Researcher: The target is the bacterial UPF0102 protein BRCON_2851: MDGCPDRKEFRSSRETGNFGETAAARFLYDRGYRILQRNYHCPAGEVDIIAEDHGTICFVEVKTRSQDFLRAPEDAVDAEKQRRMRATARHYLSRYRDVGSVRFDIVSVVLASTDTIELIELRTDVFPWEP

The starting design is a 64-residue minibinder: MSIRRIRYNFGAPKEEFLAMLSDDERTRFMRANGAEPGADFVLVADVEEDDKANFPIRLTKVPR

Structure prediction before any mutation:
Amino acid sequence: MDGCPDRKEFRSSRETGNFGETAAARFLYDRGYRILQRNYHCPAGEVDIIAEDHGTICFVEVKTRSQDFLRAPEDAVDAEKQRRMRATARHYLSRYRDVGSVRFDIVSVVLASTDTIELIELRTDVFPWEP
Amino acid sequence: MSIRRIRYNFGAPKEEFLAMLSDDERTRFMRANGAEPGADFVLVADVEEDDKANFPIRLTKVPR
């Protein structure tokens, strides 16, 4: 069964932010994450990157911004977004019998006007998993 | 207090990662990060070796 989003669908509907997600995926890959799936969609919601970090399944949200400021502010994940991300994770995980640790991470990417990456921030475990 | 730092070369992505990208995405990514042959610069960052924490990592263009 195809659990991986088609690139053709992603390119046509989500082109804005594509470069930021690529940068985030590269950043995570170099830090030892194993990328499992990008742009997962289900009726409960969406997740930009699903990856494994030392046995933990991480659901990663990528926040991409064009630079109009000298530095990027931190953003908390509000309760509604947390609920949606948990529901999406539950949907993804429903096909697996033995799921180990689960975590929610955020990658913030600031792009310069020329698509050059200026700043990347990884925030791990930003809110608890509630199975 | 002493933090071990290493230089992260964003201009040298691994082949396995590049293979996950479309041709278009790969070309844009490599050009933007100074990873293509003949680039005038490379995109680097100094990172803490064990740091997975909530600290922004600033990427800098440096001449090749």
């Amino acid at each position: 069964m195809d659990g991986c989003p088609d690139r053709k669908e992603f390119r046509s509907s989500r082109e804005t932010g594509n470069f930021g997600e690529t940068a985030a995926a590269r950043f995570l890959y170099d830090r030892g994450y194993r990328i499992l799936q990008r742009n997962y969609h289900c009726p409960a919601g969406e997740v930009d990157i699903i990856a494994e970090d030392h046995g933990t399944i991480c659901f990663v949200e990528v926040k991409t911004r064009s630079q109009d400021f000298l530095r990027a502010p931190e953003d908390a994940v509000d309760a509604e977004k947390q609920r949606r991300m948990r529901a999406t994770a539950r949907h993804y995980l429903s096909r697996y019998r033995d799921v180990g640790s689960v975590r929610f991470d955020i990658v913030s990417v600031v792009l310069a006007s020329t698509d050059t990456i200026e700043l990347i921030e990884l925030r791990t475990d930003v809110f608890p998993w509630e199975p | 207090m002493s933090i071990r730092r290493i230089r992260y070369n964003f201009g040298a992505p691994k082949e396995e990662f590049l293979a996950m990208l479309s041709d278009d995405e790969r070309t844009r990514f490599m050009r933007a990060n100074g990873a293509e042959p003949g680039a005038d610069f490379v995109l680097v960052a100094d990172v803490e070796e064990d740091d997975k924490a909530n600290f922004p990592i600033r990427l800098t263009k440096v001449p090749r």

Where do they meet?

Modeller: The binder's third strand pairs with a target strand, making backbone hydrogen bonds to E118 and I120. Its helices and loops cover the target helix carrying F19, T22, R26, F27 and Y29. All structures and changes in binding here come from computation, not measurement.

Researcher: Would F to W at position 17 be a step backward for this binder?

Modeller: Yes, predicted binding worsens. F17, in the binder's first helix, rests against target A25, R26 and Y29. The variant has no reliable pose, but the larger ring may not fit that space.

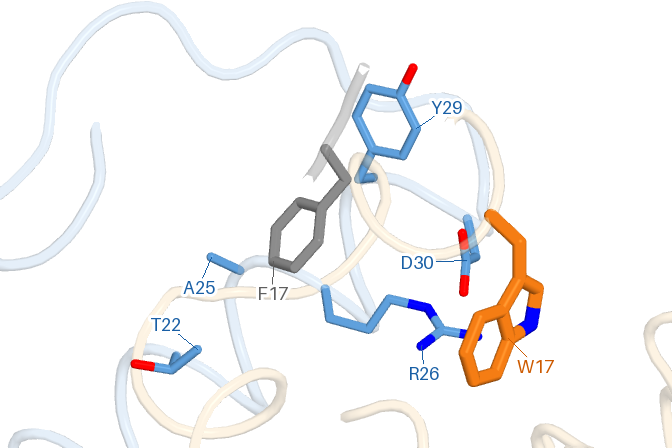
F to W at position 17, overlaid on the parent's pose near target A25, R26 and Y29, with the old side chain gray, the new orange and target residues blue. Only one of the repeated predictions is pictured each time, with dashes for its possible hydrogen bonds; the description keeps to bonds found in a majority of the models.

Researcher: Is the variant with K to I at position 52 and I to W at position 57 predicted to be the better binder?

Modeller: No, predicted worse. The binder's loop residue K52 only grazes the target, while I57 in the pairing strand meets target F27. Tryptophan could crowd that contact, but the pose is uncertain and either mutation could be responsible.

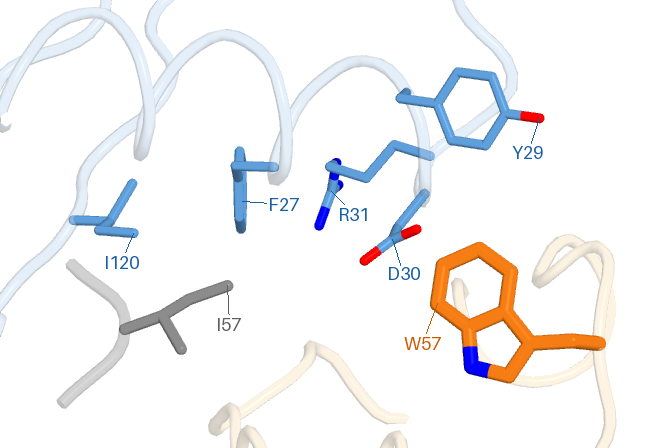
I to W at position 57, overlaid on the parent's pose near target F27 and I120.

Researcher: Is A to G at position 53 bad news for binding?

Modeller: Yes, modelled binding suffers. Binder A53 hardly reaches target L122, and the variant cannot be placed reliably, so contacts explain little. Glycine may loosen the third strand.

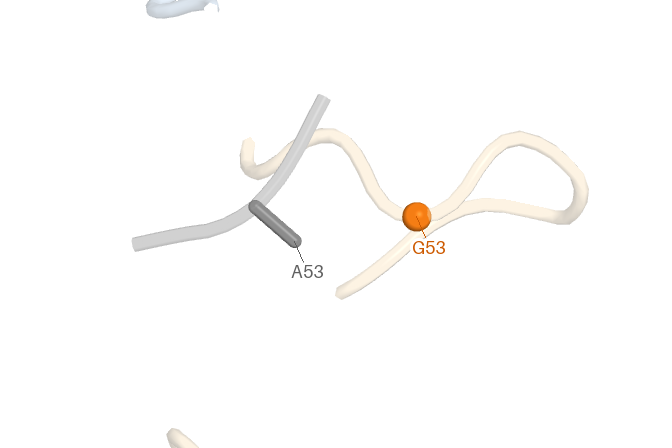
A to G at position 53, overlaid on the parent's pose, with no target residue close enough to draw.

Researcher: Are N to L at position 33 and R to V at position 58 expected to increase affinity?

Modeller: No, a decrease is expected. N33, in the binder's second helix, skims target I117, while R58 on the third strand forms a salt bridge with target E118. Valine cannot supply that charge, a plausible cost, though the mutations come together and the new pose is unresolved.

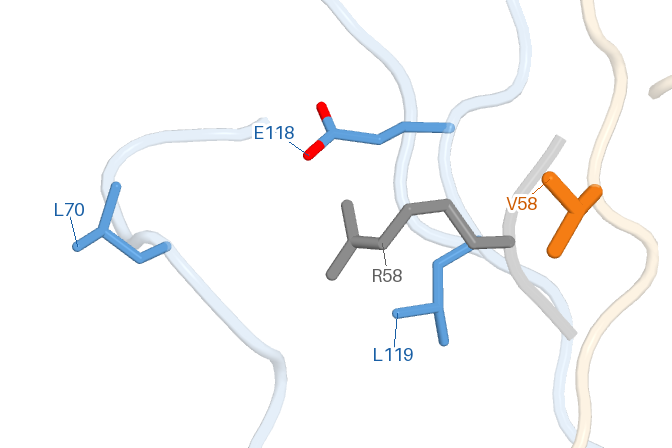
R to V at position 58, overlaid on the parent's pose near target E118 and L119.

Researcher: How does L to F at position 59 look for binding?

Modeller: Very promising: predicted binding improves greatly, and this becomes the parent. Like leucine, phenylalanine lies against target I117 and I120 and keeps the strand's backbone bond to E118. Its broader ring probably fills that hydrophobic patch better. Elsewhere, binder A12 replaces N9 in bonding to target R26.

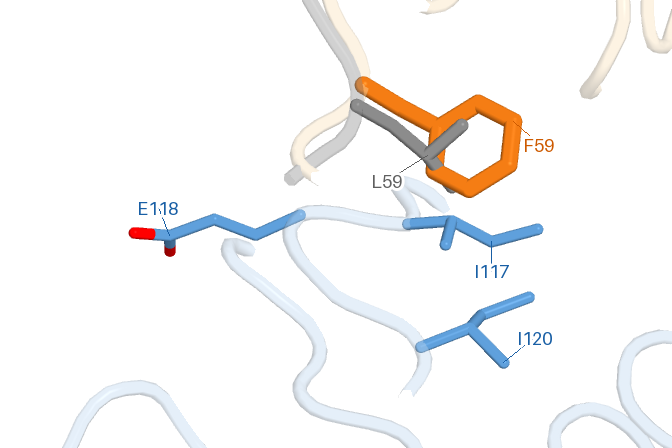
L to F at position 59, beside target I117, E118 and I120.

Researcher: Would R to E at position 28 with P to N at position 56 be a step backward?

Modeller: Yes, predicted binding worsens sharply. R28, in the binder's second helix, touches target F19 and forms a salt bridge with D115, while binder P56 touches target E121. No dependable pose emerges. Glutamate could repel target D115, though the asparagine may also contribute.

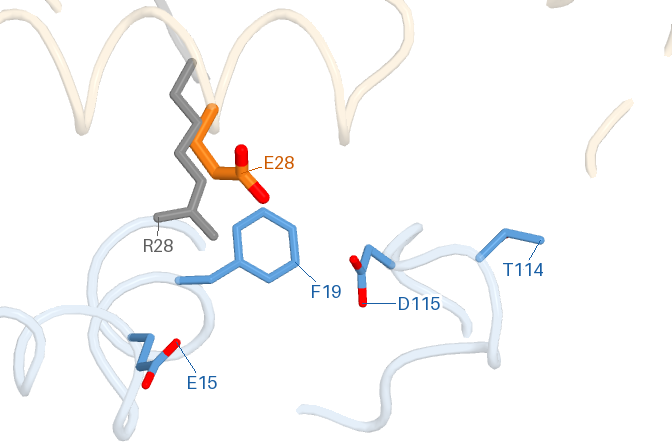
R to E at position 28, near target F19 and D115.

Researcher: Is the variant with F to A at position 55 and P to R at position 56 the better binder?

Modeller: Yes, predicted better, and both mutations carry forward. Binder F55 has no stable contact, whereas A55 makes a backbone hydrogen bond with target L122. Position 56 shifts its contact from target E121 to L119, and binder E49 gains a salt bridge with target R31. Removing proline may let the strands pair further, but neither mutation can take sole credit.

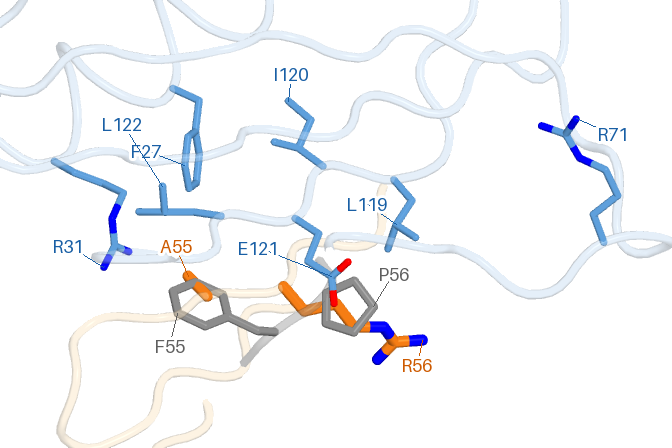
F to A at position 55 and P to R at position 56, near target L119, E121 and L122.

Researcher: Is K to N at position 14 bad news?

Modeller: Yes, predicted binding suffers. This loop lysine leans on target Y29. Asparagine keeps that contact and adds a hydrogen bond to it, so the contacts do not account for the decline.

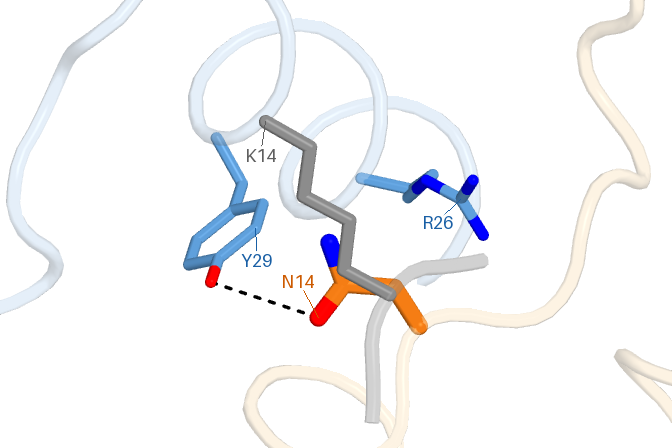
K to N at position 14, beside target R26 and Y29.

Researcher: Is G to F at position 11 expected to increase affinity?

Modeller: No, a large decrease is expected. Glycine just brushes target R26, while phenylalanine reaches target I117. Added contact does not explain a loss; perhaps the loop needs a backbone shape that glycine adopts more easily.

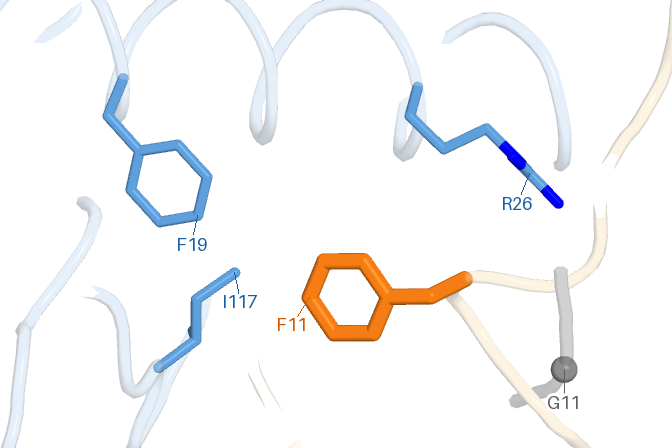
G to F at position 11, with the parent overlaid on the new pose near target F19, R26 and I117.

Researcher: How does R to A at position 28 look?

Modeller: Poor; modelled binding deteriorates greatly. Alanine still touches target F19 but loses the salt bridge to D115. This single mutation suggests that the charge pair matters, consistent with the earlier glutamate variant.

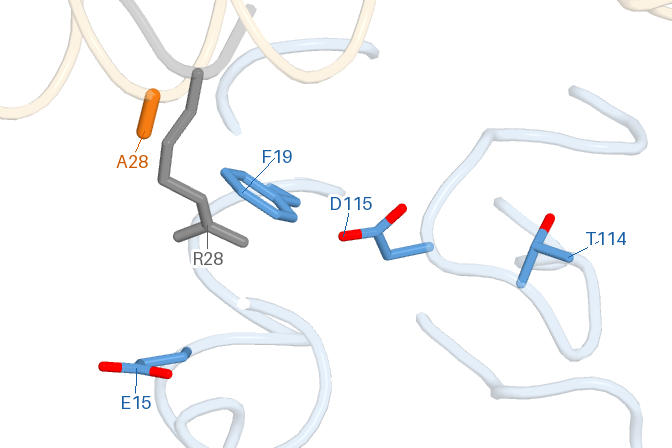
R to A at position 28, near target F19 and D115.

Researcher: Would F to Y at position 29 with A to L at position 55 set the binder back?

Modeller: Yes, predicted binding worsens greatly. In the second helix, tyrosine keeps the contacts with target T22 and R26, adds F19 and A23, and hydrogen-bonds to R26. Leucine keeps the backbone bond and adds packing against target F27, R31 and L122. Binder A53 loses its bond to target R31, but the contacts offer no clear explanation. Either larger side chain might strain the fit.

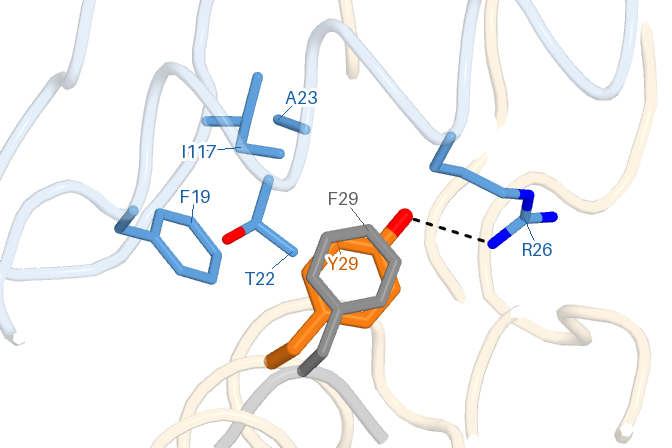
F to Y at position 29, among target F19, T22, A23 and R26.

Researcher: Is the variant with I to A at position 57 predicted to bind better?

Modeller: Yes, predicted better, and it becomes the parent. Alanine retains the contact with target F27 and the backbone bond to I120. Binder V47 and A55 now reach target F27 too, suggesting that a smaller side chain lets its neighbours settle around the ring.

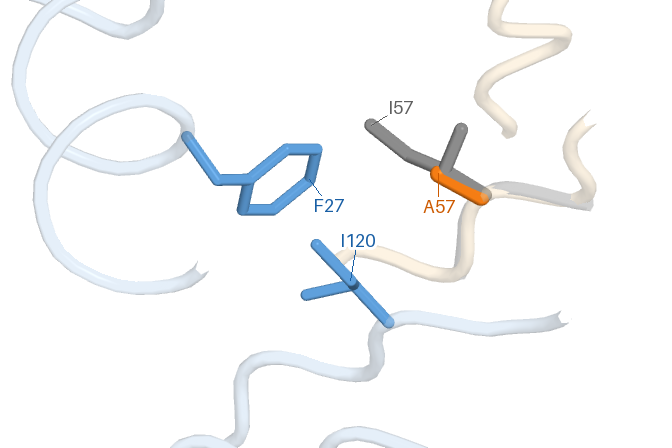
I to A at position 57, beside target F27 and I120.

Researcher: Is A to W at position 57 bad news for binding?

Modeller: Yes, predicted binding suffers badly. Tryptophan keeps alanine's contacts, but binder V47 and A55 lose target F27. Its bulk seems to hold those neighbours away, which also fits the earlier variant with tryptophan here.

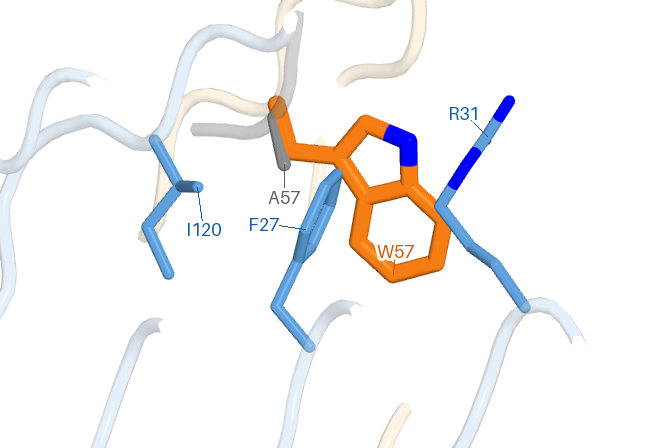
A to W at position 57, near target F27, R31 and I120.

Researcher: Should Y to L at position 8 with A to Y at position 57 raise affinity?

Modeller: No, a large decrease is expected. Y8, on the binder's first strand, hydrogen-bonds to target D30, while leucine makes no lasting contact. Binder Y57 adds a hydrogen bond to target R31, but binder V47 again loses target F27. Both the missing hydroxyl at 8 and the bulk at 57 could hurt.

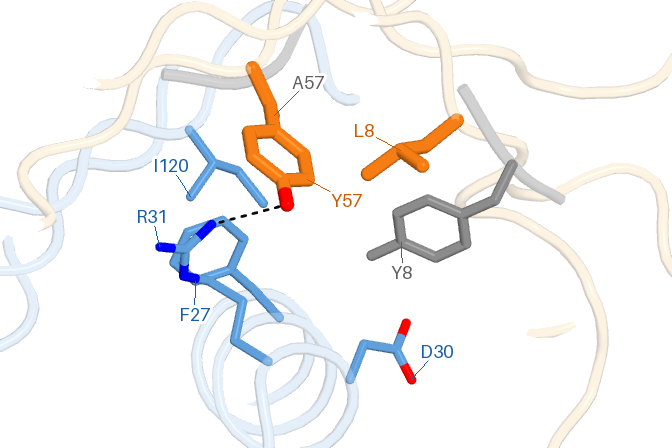
A to Y at position 57 and Y to L at position 8, near target F27, D30 and R31.

Researcher: How does V to L at position 47 look?

Modeller: Poor; computed binding deteriorates. Both side chains reach target F27 from the second strand, so the contacts leave this unexplained. Valine's compact, beta-branched shape may suit the strand better.

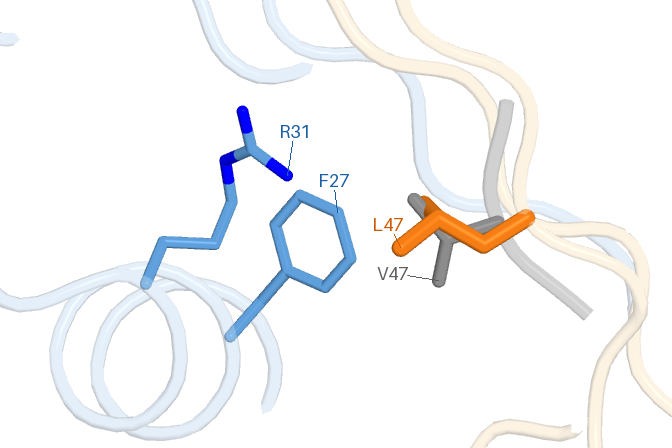
V to L at position 47, beside target F27 and R31.

Researcher: Would R to A at position 28 with A to G at position 53 be a step backward?

Modeller: Yes, predicted binding worsens. Position 28 loses its salt bridge to target D115 and now only grazes F19. Position 53 has the same faint contacts before and after. The lost bridge is the likelier cause, although each mutation alone is unfavorable in an earlier parent.

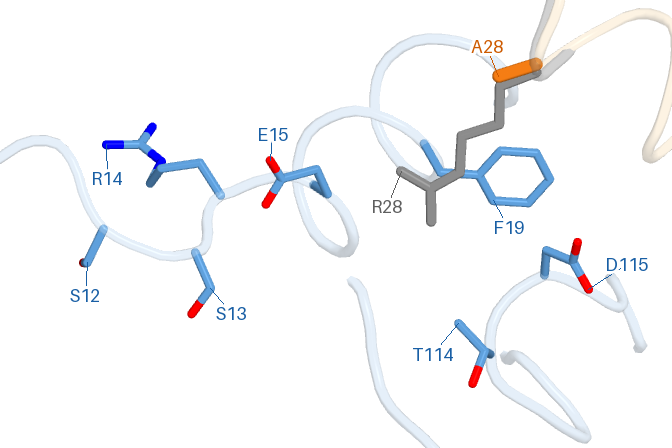
R to A at position 28, near target E15, F19 and D115.

Researcher: Is the variant with M to Q at position 20 and A to S at position 39 the better binder?

Modeller: No, predicted comparable, so the parent stays. In the first helix, glutamine gives up most of methionine's contact with target I35, while loop position 39 has no steady contact either way. That packing appears to contribute little.

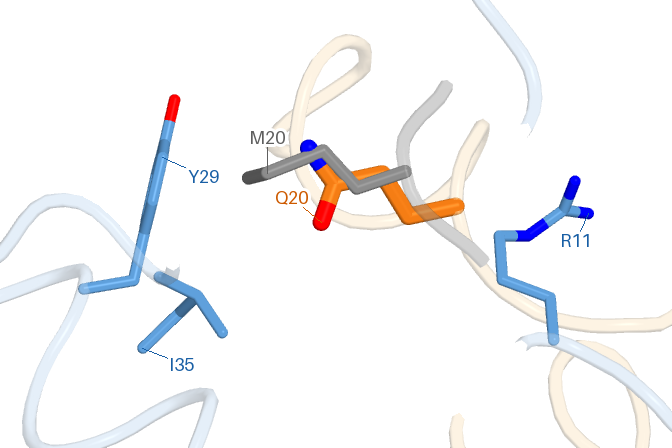
M to Q at position 20, near target Y29 and I35.

Researcher: Is E to L at position 16 bad news?

Modeller: No, the prediction is neutral, and the mutation is not kept. Glutamate in the first helix hydrogen-bonds to target Y29, which leucine scarcely reaches. A new salt bridge between binder K14 and target D30 may compensate.

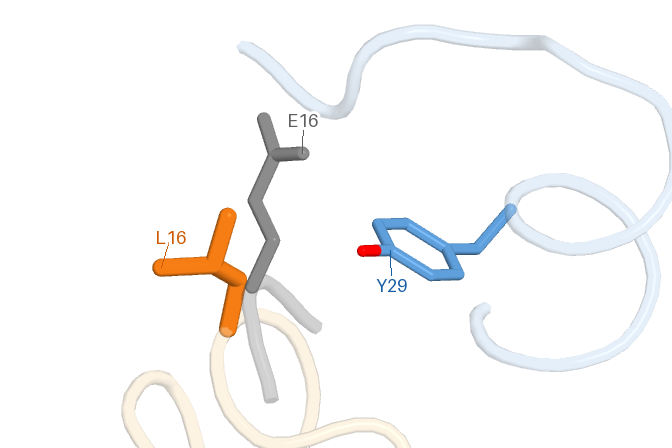
E to L at position 16, beside target Y29.

Researcher: Which design comes out best overall?

Modeller: The one combining F to A at position 55, P to R at position 56, I to A at position 57 and L to F at position 59. It is predicted to bind far better than the start, with a confidently modelled interface.

Its sequence is: MSIRRIRYNFGAPKEEFLAMLSDDERTRFMRANGAEPGADFVLVADVEEDDKANARARFTKVPR

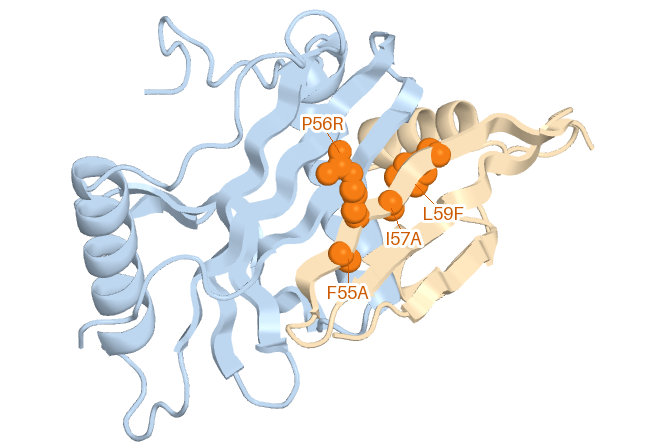
The whole complex, with the target pale blue, the binder pale orange and side chains that differ from the start as orange spheres.

Researcher: What does this target want from a binder?

Modeller: The predictions favor a strand paired with target E118, I120 and L122. On that binder strand, they favor phenylalanine at 59 against target I117 and I120, a small residue at 57 beside target F27, and alanine at 55 together with arginine at 56. Elsewhere they favor a positive side chain at 28 for target D115, and keeping binder G11, K14, F17, V47 and A53. Binder Y8 and F29 may matter too, though that evidence comes from paired mutations, while positions 16 and 20 look tolerant.

They disfavor bulky aromatics at 57, glycine at 53, losing the charge at 28, and the larger side chains tried at 11, 17 and 47. On this surface, extra contacts alone do not assure better predicted binding.